# Mutating a helical minibinder against the nuclease YqgF

The target was YqgF from Okeania, a nuclease that processes the precursor of 16S ribosomal RNA.

Target sequence: MILGFDPGSQKCGIALMDREKKLHYHQVIESLEVVKTIKNLYQKFDIDLIVIGDQTTSKIWKQSLTKIISKTVPIIKIDERYSSLEARDRYWQMYPPQGIFRLIPLGMRIPPKPVDDIVAIILIERYLKNDSLYSRAISF

Starting binder, 67 residues: MKKLLKFFIKQFRESLKLEIKVYKEYIENPDEESEKYFKIVMDEAKKLSNFFKLIVKLKIKEKRRRQ

Co-folded model of the target and the binder:
Amino acid sequence: MILGFDPGSQKCGIALMDREKKLHYHQVIESLEVVKTIKNLYQKFDIDLIVIGDQTTSKIWKQSLTKIISKTVPIIKIDERYSSLEARDRYWQMYPPQGIFRLIPLGMRIPPKPVDDIVAIILIERYLKNDSLYSRAISF
Amino acid sequence: MKKLLKFFIKQFRESLKLEIKVYKEYIENPDEESEKYFKIVMDEAKKLSNFFKLIVKLKIKEKRRRQ
């Protein structure tokens, strides 16, 4: 099972997806609680890979994660460019607009909730979509 | 009307933030795959301008009713 992680200063996105693209867990977690949450998920699920967004703080988060998971579990950076735009659109696919949001043009319909967990889903999907392209990013 | 206008202004502001984030990401590495995202945001920016004009028109009409 693959863990997706979108780190942030106040809130983080977490997702668990299997290699058949079935989503088992996704939540937006306060950054102070995220290490504990990942540790609990690691104990419950057979996590064999972690994908993390390619952000300036990813190095610090990687160091924190290696303290609570096996060193045999690889932690791979995934290109997260434009993932916020994709997550916006993905939110409305998952949660079709209701009420006042139906009055807003699609390109201006900003989700009312944080979408960091959806970004984490996108990171896993980017890894799975093209092993040759994203495998080249890992090799580089 | 006041609550609705406040909501539209918030959606406008948050849309600008996302647009700016995408522009920054494009400028950092303008490659061929990035072009589709840039085009999406450019088209949405044109629509955002039109939406802002509507917000201003609604605010002017609200002010005239109170006078």
């Amino acid at each position: 099972m693959i863990l997706g992680f979108d780190p942030g200063s106040q809130k983080c996105g977490i997702a668990l997806m299997d290699r058949e693209k079935k989503l088992h867990y996704h939540q937006v977690i306060e950054s102070l609680e995220v290490v504990k949450t990942i540790k609990n998920l690691y104990q419950k699920f057979d996590i064999d890979l972690i994908v993390i967004g390619d952000q300036t703080t990813s190095k610090i988060w990687k160091q924190s994660l290696t303290k609570i998971i096996s060193k045999t579990v690889p932690i791979i950076k995934i290109d997260e460019r434009y993932s916020s735009l994709e997550a916006r659109d993905r939110y409305w696919q998952m949660y079709p607009p209701q009420g006042i949001f139906r009055l807003i043009p699609l390109g201006m319909r900003i989700p009312p909730k944080p979408v960091d967990d959806i970004v984490a889903i996108i990171l896993i999907e980017r890894y799975l979509k093209n092993d040759s392209l994203y495998s080249r990013a890992i090799s580089f | 009307m006041k609550k609705l206008l406040k909501f539209f202004i918030k959606q406008f502001r948050e849309s600008l933030k996302l647009e700016i984030k995408v522009y920054k990401e494009y400028i950092e590495n303008p490659d061929e795959e990035s072009e589709k995202y840039f085009k999406i945001v450019m088209d949405e920016a044109k629509k955002l301008s039109n939406f802002f004009k509507l917000i201003v028109k609604l605010k002017i009409k609200e002010k005239r009713r109170r006078q």

The site ran from a largely polar end, around the target's Arg81 and Tyr82, past a helix bearing Ser84, Leu85 and Arg88, to a hydrophobic patch formed by Ile100, Phe101, Ile104, Met108 and Ile110. The binder laid two helices across it. Below, all residues numbered above 67 belong to the target, and the rest to the binder.

Nothing was measured at the bench; every structure and outcome here is a computed prediction. Each design was made from, and compared with, the best so far, called the reference.

## Design 1: aspartate for Ser15, glutamate for Tyr26

The first design put aspartate in place of Ser15, which grazed the target's Gly107, Met108 and Ile110, and glutamate in place of Tyr26, whose backbone hydrogen-bonded to Tyr82. The pair was expected to lower affinity sharply. No reliable binding pose emerged. A carboxylate against the hydrophobic loop may have been costly, but the two mutations could not be separated.

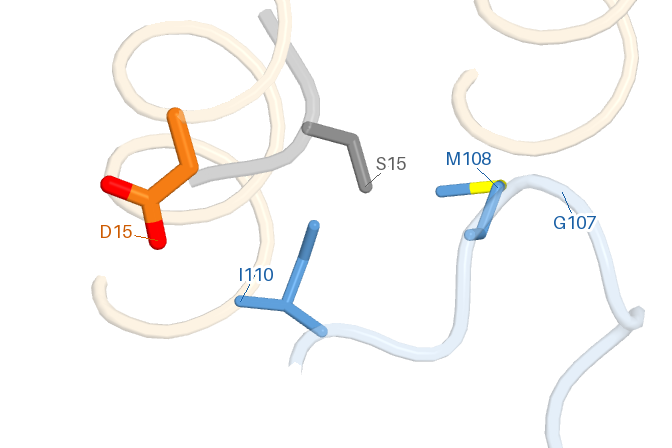
Aspartate in place of Ser15, overlaid on the earlier pose near Gly107, Met108 and Ile110, with the old side chain gray, the new one orange and target residues blue. Only one of the repeated predictions is pictured each time, with dashes for its possible hydrogen bonds; only those that persist from model to model count as bonds in the text.

## Design 2: glutamate for Phe7

The binder's Phe7 rested on the target's Ile100, Phe101 and Ile104. Once glutamate took its place, predicted binding became far weaker. The model could not place the binder with confidence, plausibly because a charge now faced a patch that offered it no partner.

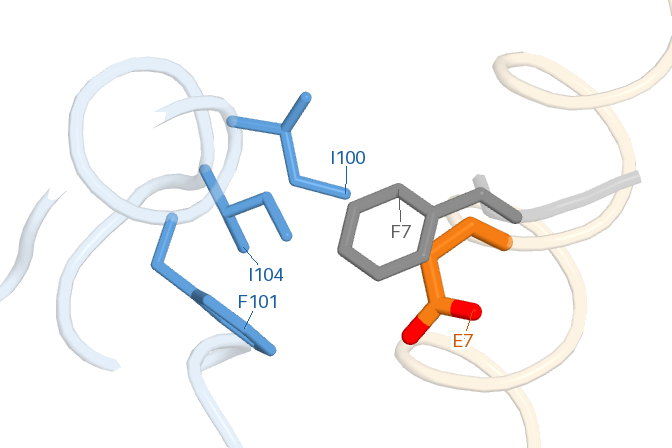
Glutamate in place of Phe7, with the target's Ile100, Phe101 and Ile104.

## Design 3: tyrosine for Leu18

Leu18 lay mid-interface against the target's Ser84, Leu85 and Arg88. According to the model, tyrosine in its place likely had little effect on binding, and leucine was kept. The ring retained those partners and reached Ile110, while the binder's Lys21 lost Ser84 and Val22 lost Leu85. New salt bridges to Arg81 may have helped balance the account.

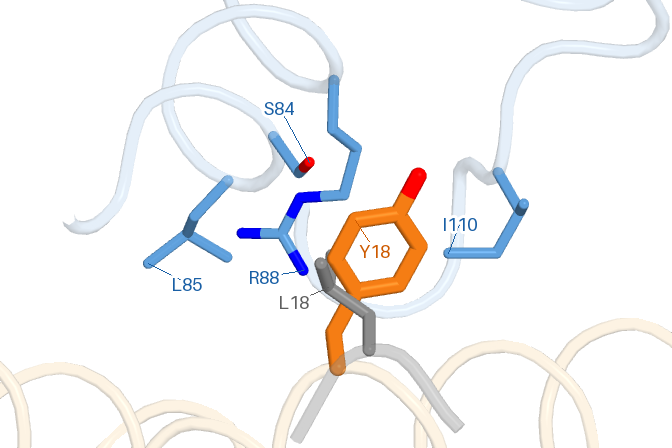
Tyrosine in place of Leu18, with the target's Ser84, Leu85, Arg88 and Ile110.

## Design 4: phenylalanine for Leu18

Phenylalanine in place of the same leucine was expected to lower affinity. It touched the same residues as tyrosine and likewise disturbed the packing of Lys21 and Val22. This time, however, no salt bridges were gained, and Glu25 lost its hydrogen bond to the target's Tyr82 backbone. The cost of fitting a ring apparently went unrepaid.

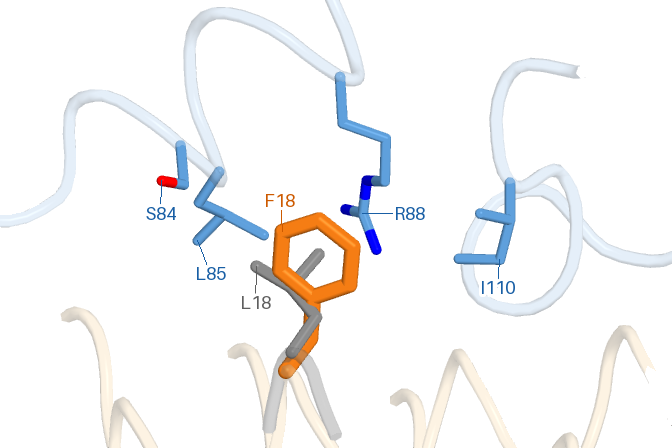
Phenylalanine in place of Leu18, with the target's Ser84, Leu85, Arg88 and Ile110.

## Design 5: methionine for Phe51

Phe51, on the second helix, leaned on the target's Pro105 and Met108. With methionine in its place, the modelled binder became weaker. Both contacts survived, although Leu18, Lys21 and Val22 lost some packing. A flexible chain may have braced this end less well than a ring.

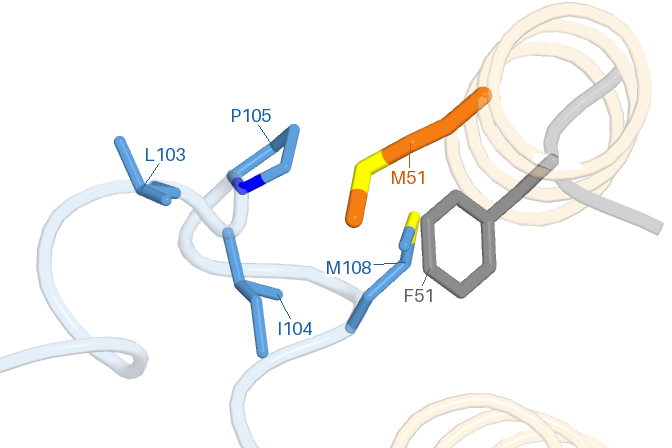
Methionine in place of Phe51, with the target's Leu103, Ile104, Pro105 and Met108.

## Design 6: valine for Ser15

Valine went in place of Ser15, which only skimmed the target's loop from Gly107 to Ile110. The model suggested that this likely diminished binding. Valine packed against Met108 and Ile110, but Asn29 and Ser34 lost hydrogen bonds to Arg81, and Phe51 left Pro105. The branched side chain may have nudged the whole binder off its seat.

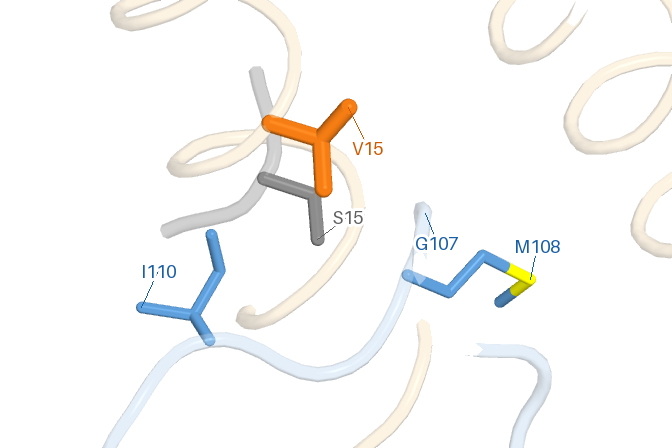
Valine in place of Ser15, with the target's Gly107, Met108 and Ile110.

## Design 7: glutamine for Ile40

Ile40, on the second helix, made only glancing contact with the target's Leu85. Glutamine in its place was expected to raise affinity, and this design became the reference. Gln40 packed against Leu85 and hydrogen-bonded to Asp89, and Tyr37 also reached Leu85, though Ser34 lost its bond to Arg81. Glutamine probably suited this boundary by offering methylenes to the leucine and an amide to the acid.

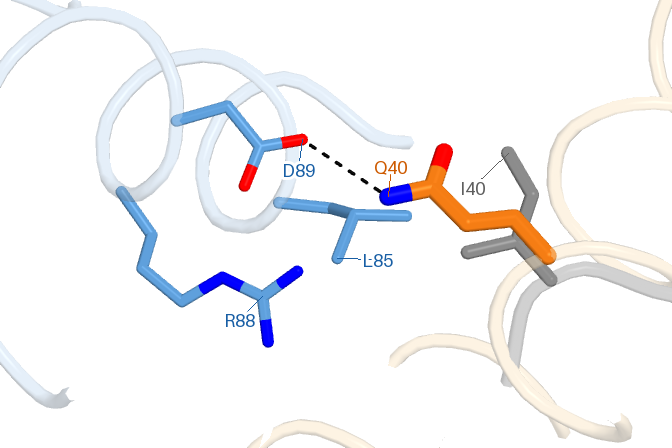
Glutamine in place of Ile40, with the target's Leu85, Arg88 and Asp89.

## Design 8: tyrosine for Phe8, lysine for Glu25

Tyrosine went in place of Phe8, which had no steady contact in the new reference, and lysine in place of Glu25, which lay against the target's Arg81 and Tyr82 and bonded to the latter's backbone. Once both were introduced, predicted binding became much weaker. Tyr8 reached Ile104 and Met108, but Lys25 kept only its packing on Tyr82. A positive charge beside Arg81 was a reasonable suspect, though it was not tested alone.

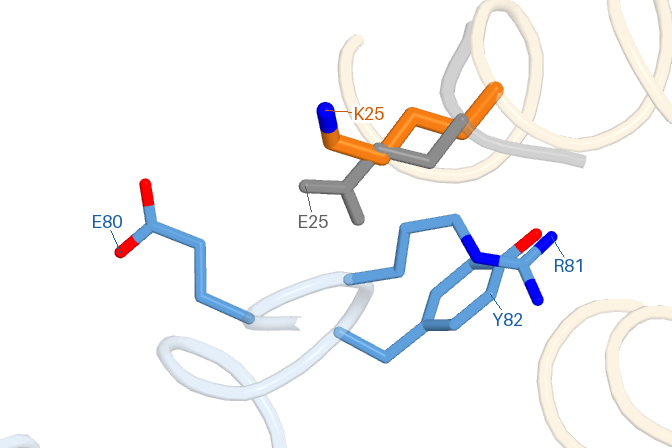
Lysine in place of Glu25, with the target's Glu80, Arg81 and Tyr82.

## Design 9: tryptophan for Phe51

In this reference, Phe51 touched the target's Ile104, Pro105 and Met108. By the model's account, tryptophan in its place likely left binding about the same, and it was not adopted. The indole covered the same residues, suggesting that a larger ring fitted but had little to add.

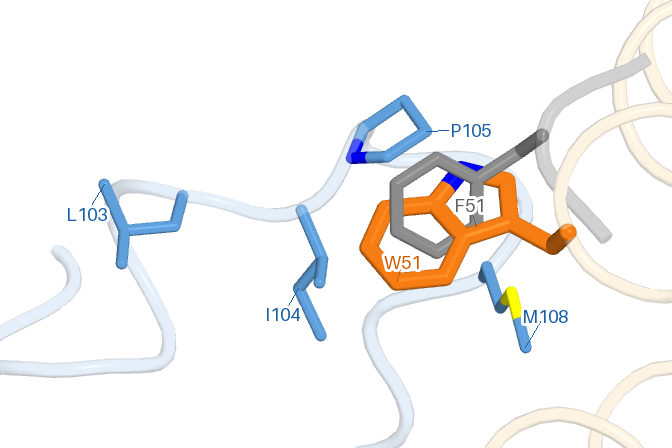
Tryptophan in place of Phe51, with the target's Leu103, Ile104, Pro105 and Met108.

## Design 10: asparagine for Gln11, aspartate for Glu44

Asparagine went in place of Gln11, which touched the target's Ile104 and bonded to the Ile110 backbone, and aspartate in place of Glu44, which paired with Arg88 beside Gly107 and Asp89. Together they were expected to lower affinity. Asp44 kept the salt bridge, whereas Asn11 scarcely reached Ile110, and Leu4 and Phe7 lost hydrophobic contacts. Lost reach at position 11 seemed the likelier cause, but neither mutation was isolated.

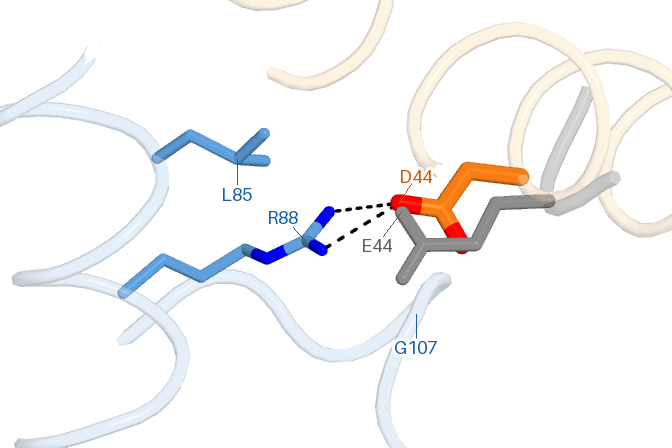
Aspartate in place of Glu44, with the target's Leu85, Arg88 and Gly107.

## Design 11: tyrosine for Phe7

Tyrosine in place of Phe7 added a hydroxyl to the ring lying on the target's Ile100, Phe101 and Ile104. With it, the binder became weaker in the prediction. Tyr7 merely brushed the patch, and Leu4 came away from Ile100. As with glutamate, polarity seemed unwelcome here.

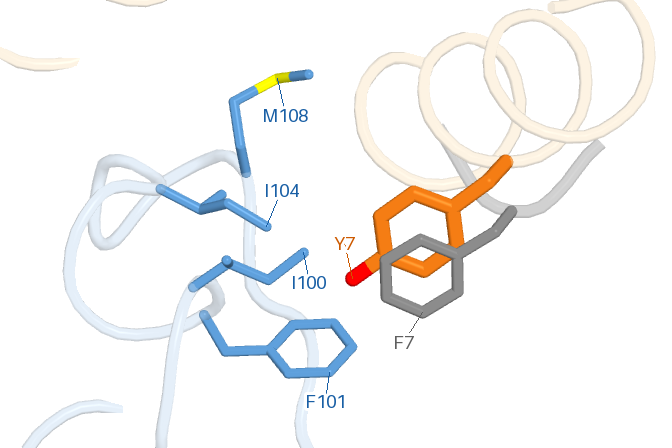
Tyrosine in place of Phe7, with the target's Ile100, Phe101, Ile104 and Met108.

## Design 12: alanine for Leu18

Alanine in place of Leu18 shortened the side chain that met the target's Ser84, Leu85 and Arg88. From the model, this likely diminished binding greatly. Ala18 made no lasting contact, and Lys21 let go of Ser84. A methyl group was presumably too small to fill the centre of the interface.

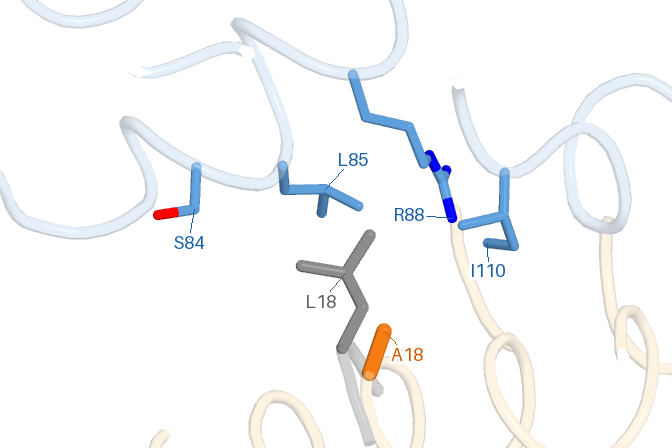
Alanine in place of Leu18, with the target's Ser84, Leu85, Arg88 and Ile110.

## Design 13: alanine for Ser15, arginine for Glu25

Alanine went in place of Ser15, which in this reference hydrogen-bonded to the target's Met108 backbone, and arginine in place of Glu25, the partner of Arg81 and Tyr82. The combination was expected to lower affinity steeply. Ala15 only grazed the loop, and Arg25 kept its packing without the bond to the Tyr82 backbone. Either lost hydrogen bond, or repulsion from Arg81, could have contributed.

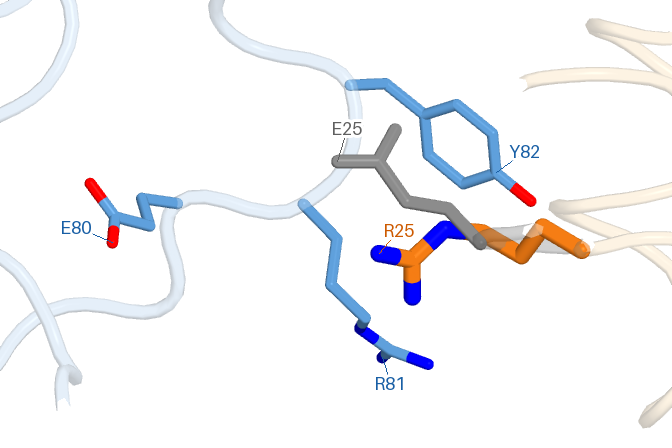
Arginine in place of Glu25, with the target's Glu80, Arg81 and Tyr82.

## Design 14: valine for Phe51

Once valine stood in place of Phe51, over the target's Ile104, Pro105 and Met108, computed binding became far weaker. Valine held only Pro105, and the distant Leu18 lost Ser84 and Leu85. Taken with methionine and tryptophan, this suggested that a broad aromatic face here helped seat the binder.

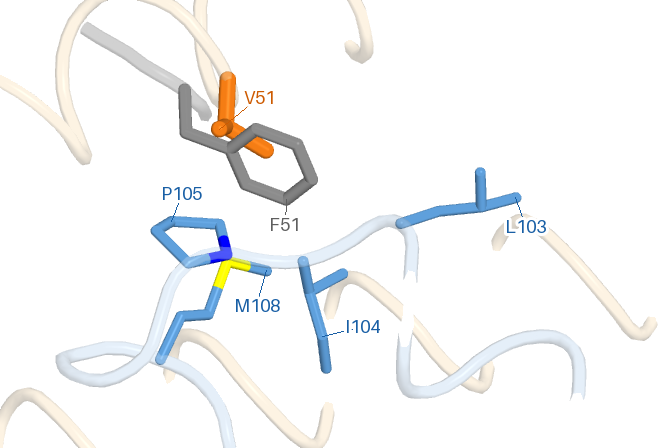
Valine in place of Phe51, with the target's Leu103, Ile104, Pro105 and Met108.

## Design 15: methionine for Ser34

Ser34 sat against the target's Tyr82 and hydrogen-bonded to it. The model indicated that methionine in its place likely diminished binding severely. Met34 still touched Tyr82, but the bond was gone, as was the packing of the binder's Tyr37 on that ring. The spot probably needed a small polar side chain.

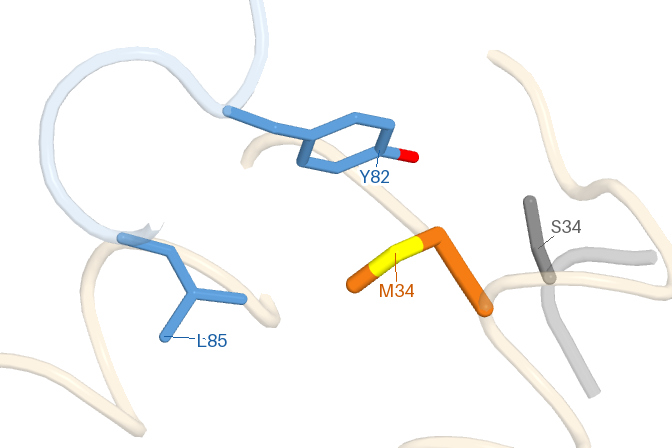
Methionine in place of Ser34, with the old binder overlaid on the new pose beside the target's Tyr82 and Leu85.

## Design 16: leucine for Glu33

Glu33 lay near the like-charged Asp131 of the target, touching Leu133 and bonding to its backbone. Leucine in its place was expected to lower affinity. Leu33 packed among Arg81, Tyr82, Leu133 and Tyr134, but Leu18 lost Ser84 and Leu85, and Ser15 its bond to Met108. New packing at the edge apparently came at the centre's expense.

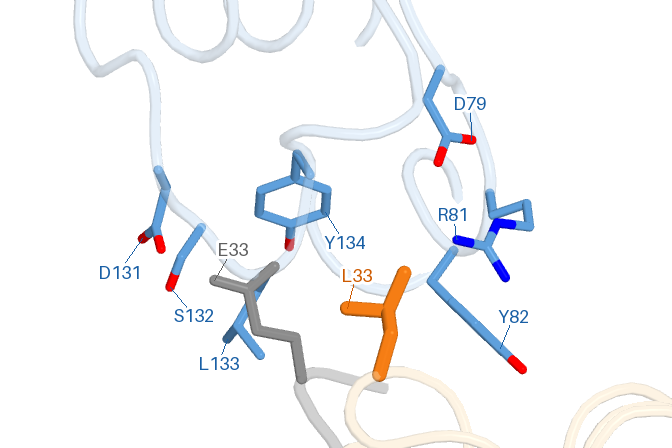
Leucine in place of Glu33, with target residues including Arg81, Tyr82, Asp131, Leu133 and Tyr134.

## Design 17: arginine for Phe8, glutamine for Asn29

Arginine went in place of Phe8, still without a steady partner, and glutamine in place of Asn29, a loop residue that touched the target's Arg81 and bonded to it through its own backbone. With both introduced, predicted binding became weaker. Gln29 still engaged Arg81 and Arg8 found no partner, while Leu4 lost Ile100 and Phe7 lost Ile100 and Phe101. The new charge may have unsettled that end, although the pairing left this unproven.

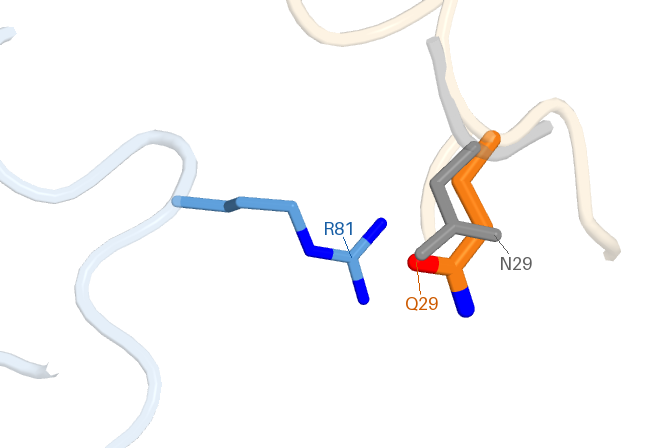
Glutamine in place of Asn29, with the target's Arg81.

## Design 18: histidine for Glu19, tyrosine for Asn29

Histidine went in place of Glu19, which had no stable target contact, and tyrosine in place of Asn29, beside the target's Arg81. According to the model, the pair likely enhanced binding, and both were kept. His19 lightly touched Arg88 and Gly107, Tyr29 preserved the backbone bond to Arg81, and Ser34 regained its bond to that arginine. These modest changes did not clearly explain the gain or assign it to either mutation.

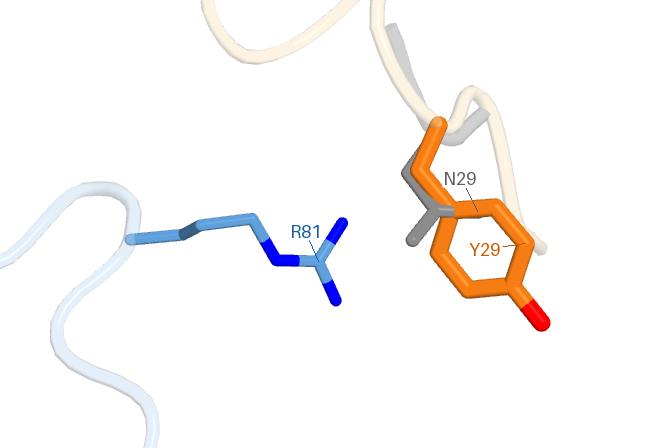
Tyrosine in place of Asn29, with the target's Arg81.

## The final design

Design 18 was the best overall, carrying histidine in place of Glu19, tyrosine in place of Asn29 and glutamine in place of Ile40. It was predicted to bind far better than the starting binder, with a confidently modelled interface.

Final sequence: MKKLLKFFIKQFRESLKLHIKVYKEYIEYPDEESEKYFKQVMDEAKKLSNFFKLIVKLKIKEKRRRQ

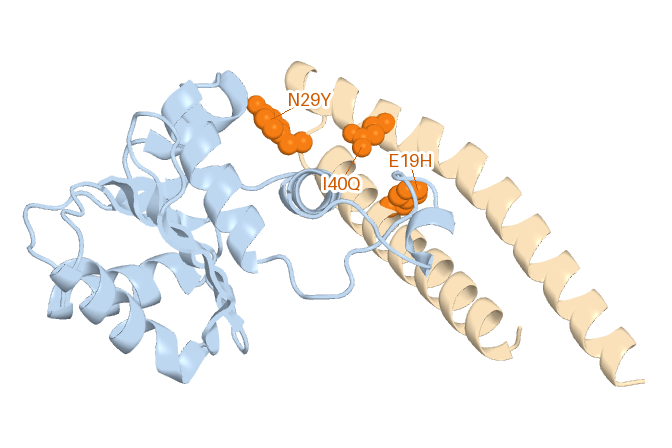
The final complex, with the target pale blue, the binder pale orange and the side chains that differ from the start as orange spheres.

## What this target wanted from a binder

Over the target's hydrophobic patch, the predictions favored phenylalanine at binder position 7 and a large aromatic, phenylalanine or tryptophan, at 51. In the centre they favored leucine at 18 against Leu85, with tyrosine tolerated, and glutamine at 40 reaching Asp89, the only gain traced to a single mutation.

The favored polar contacts came from Gln11 and Ser15 to the target's loop backbone, Glu44 to Arg88, and Glu25 and a small Ser34 around Arg81 and Tyr82. Positions 11, 25 and 44 were changed only in pairs, so their needs were less certain, and His19 and Tyr29 were supported only together.

The predictions argued against polar groups at 7, a tiny side chain or phenylalanine at 18, smaller nonaromatic residues at 51, added bulk at 15 or 34, leucine at 33 and, probably, positive charge at 25. Extra packing at a mutated residue was a poor guide by itself, since it often came with contacts lost elsewhere along the helices.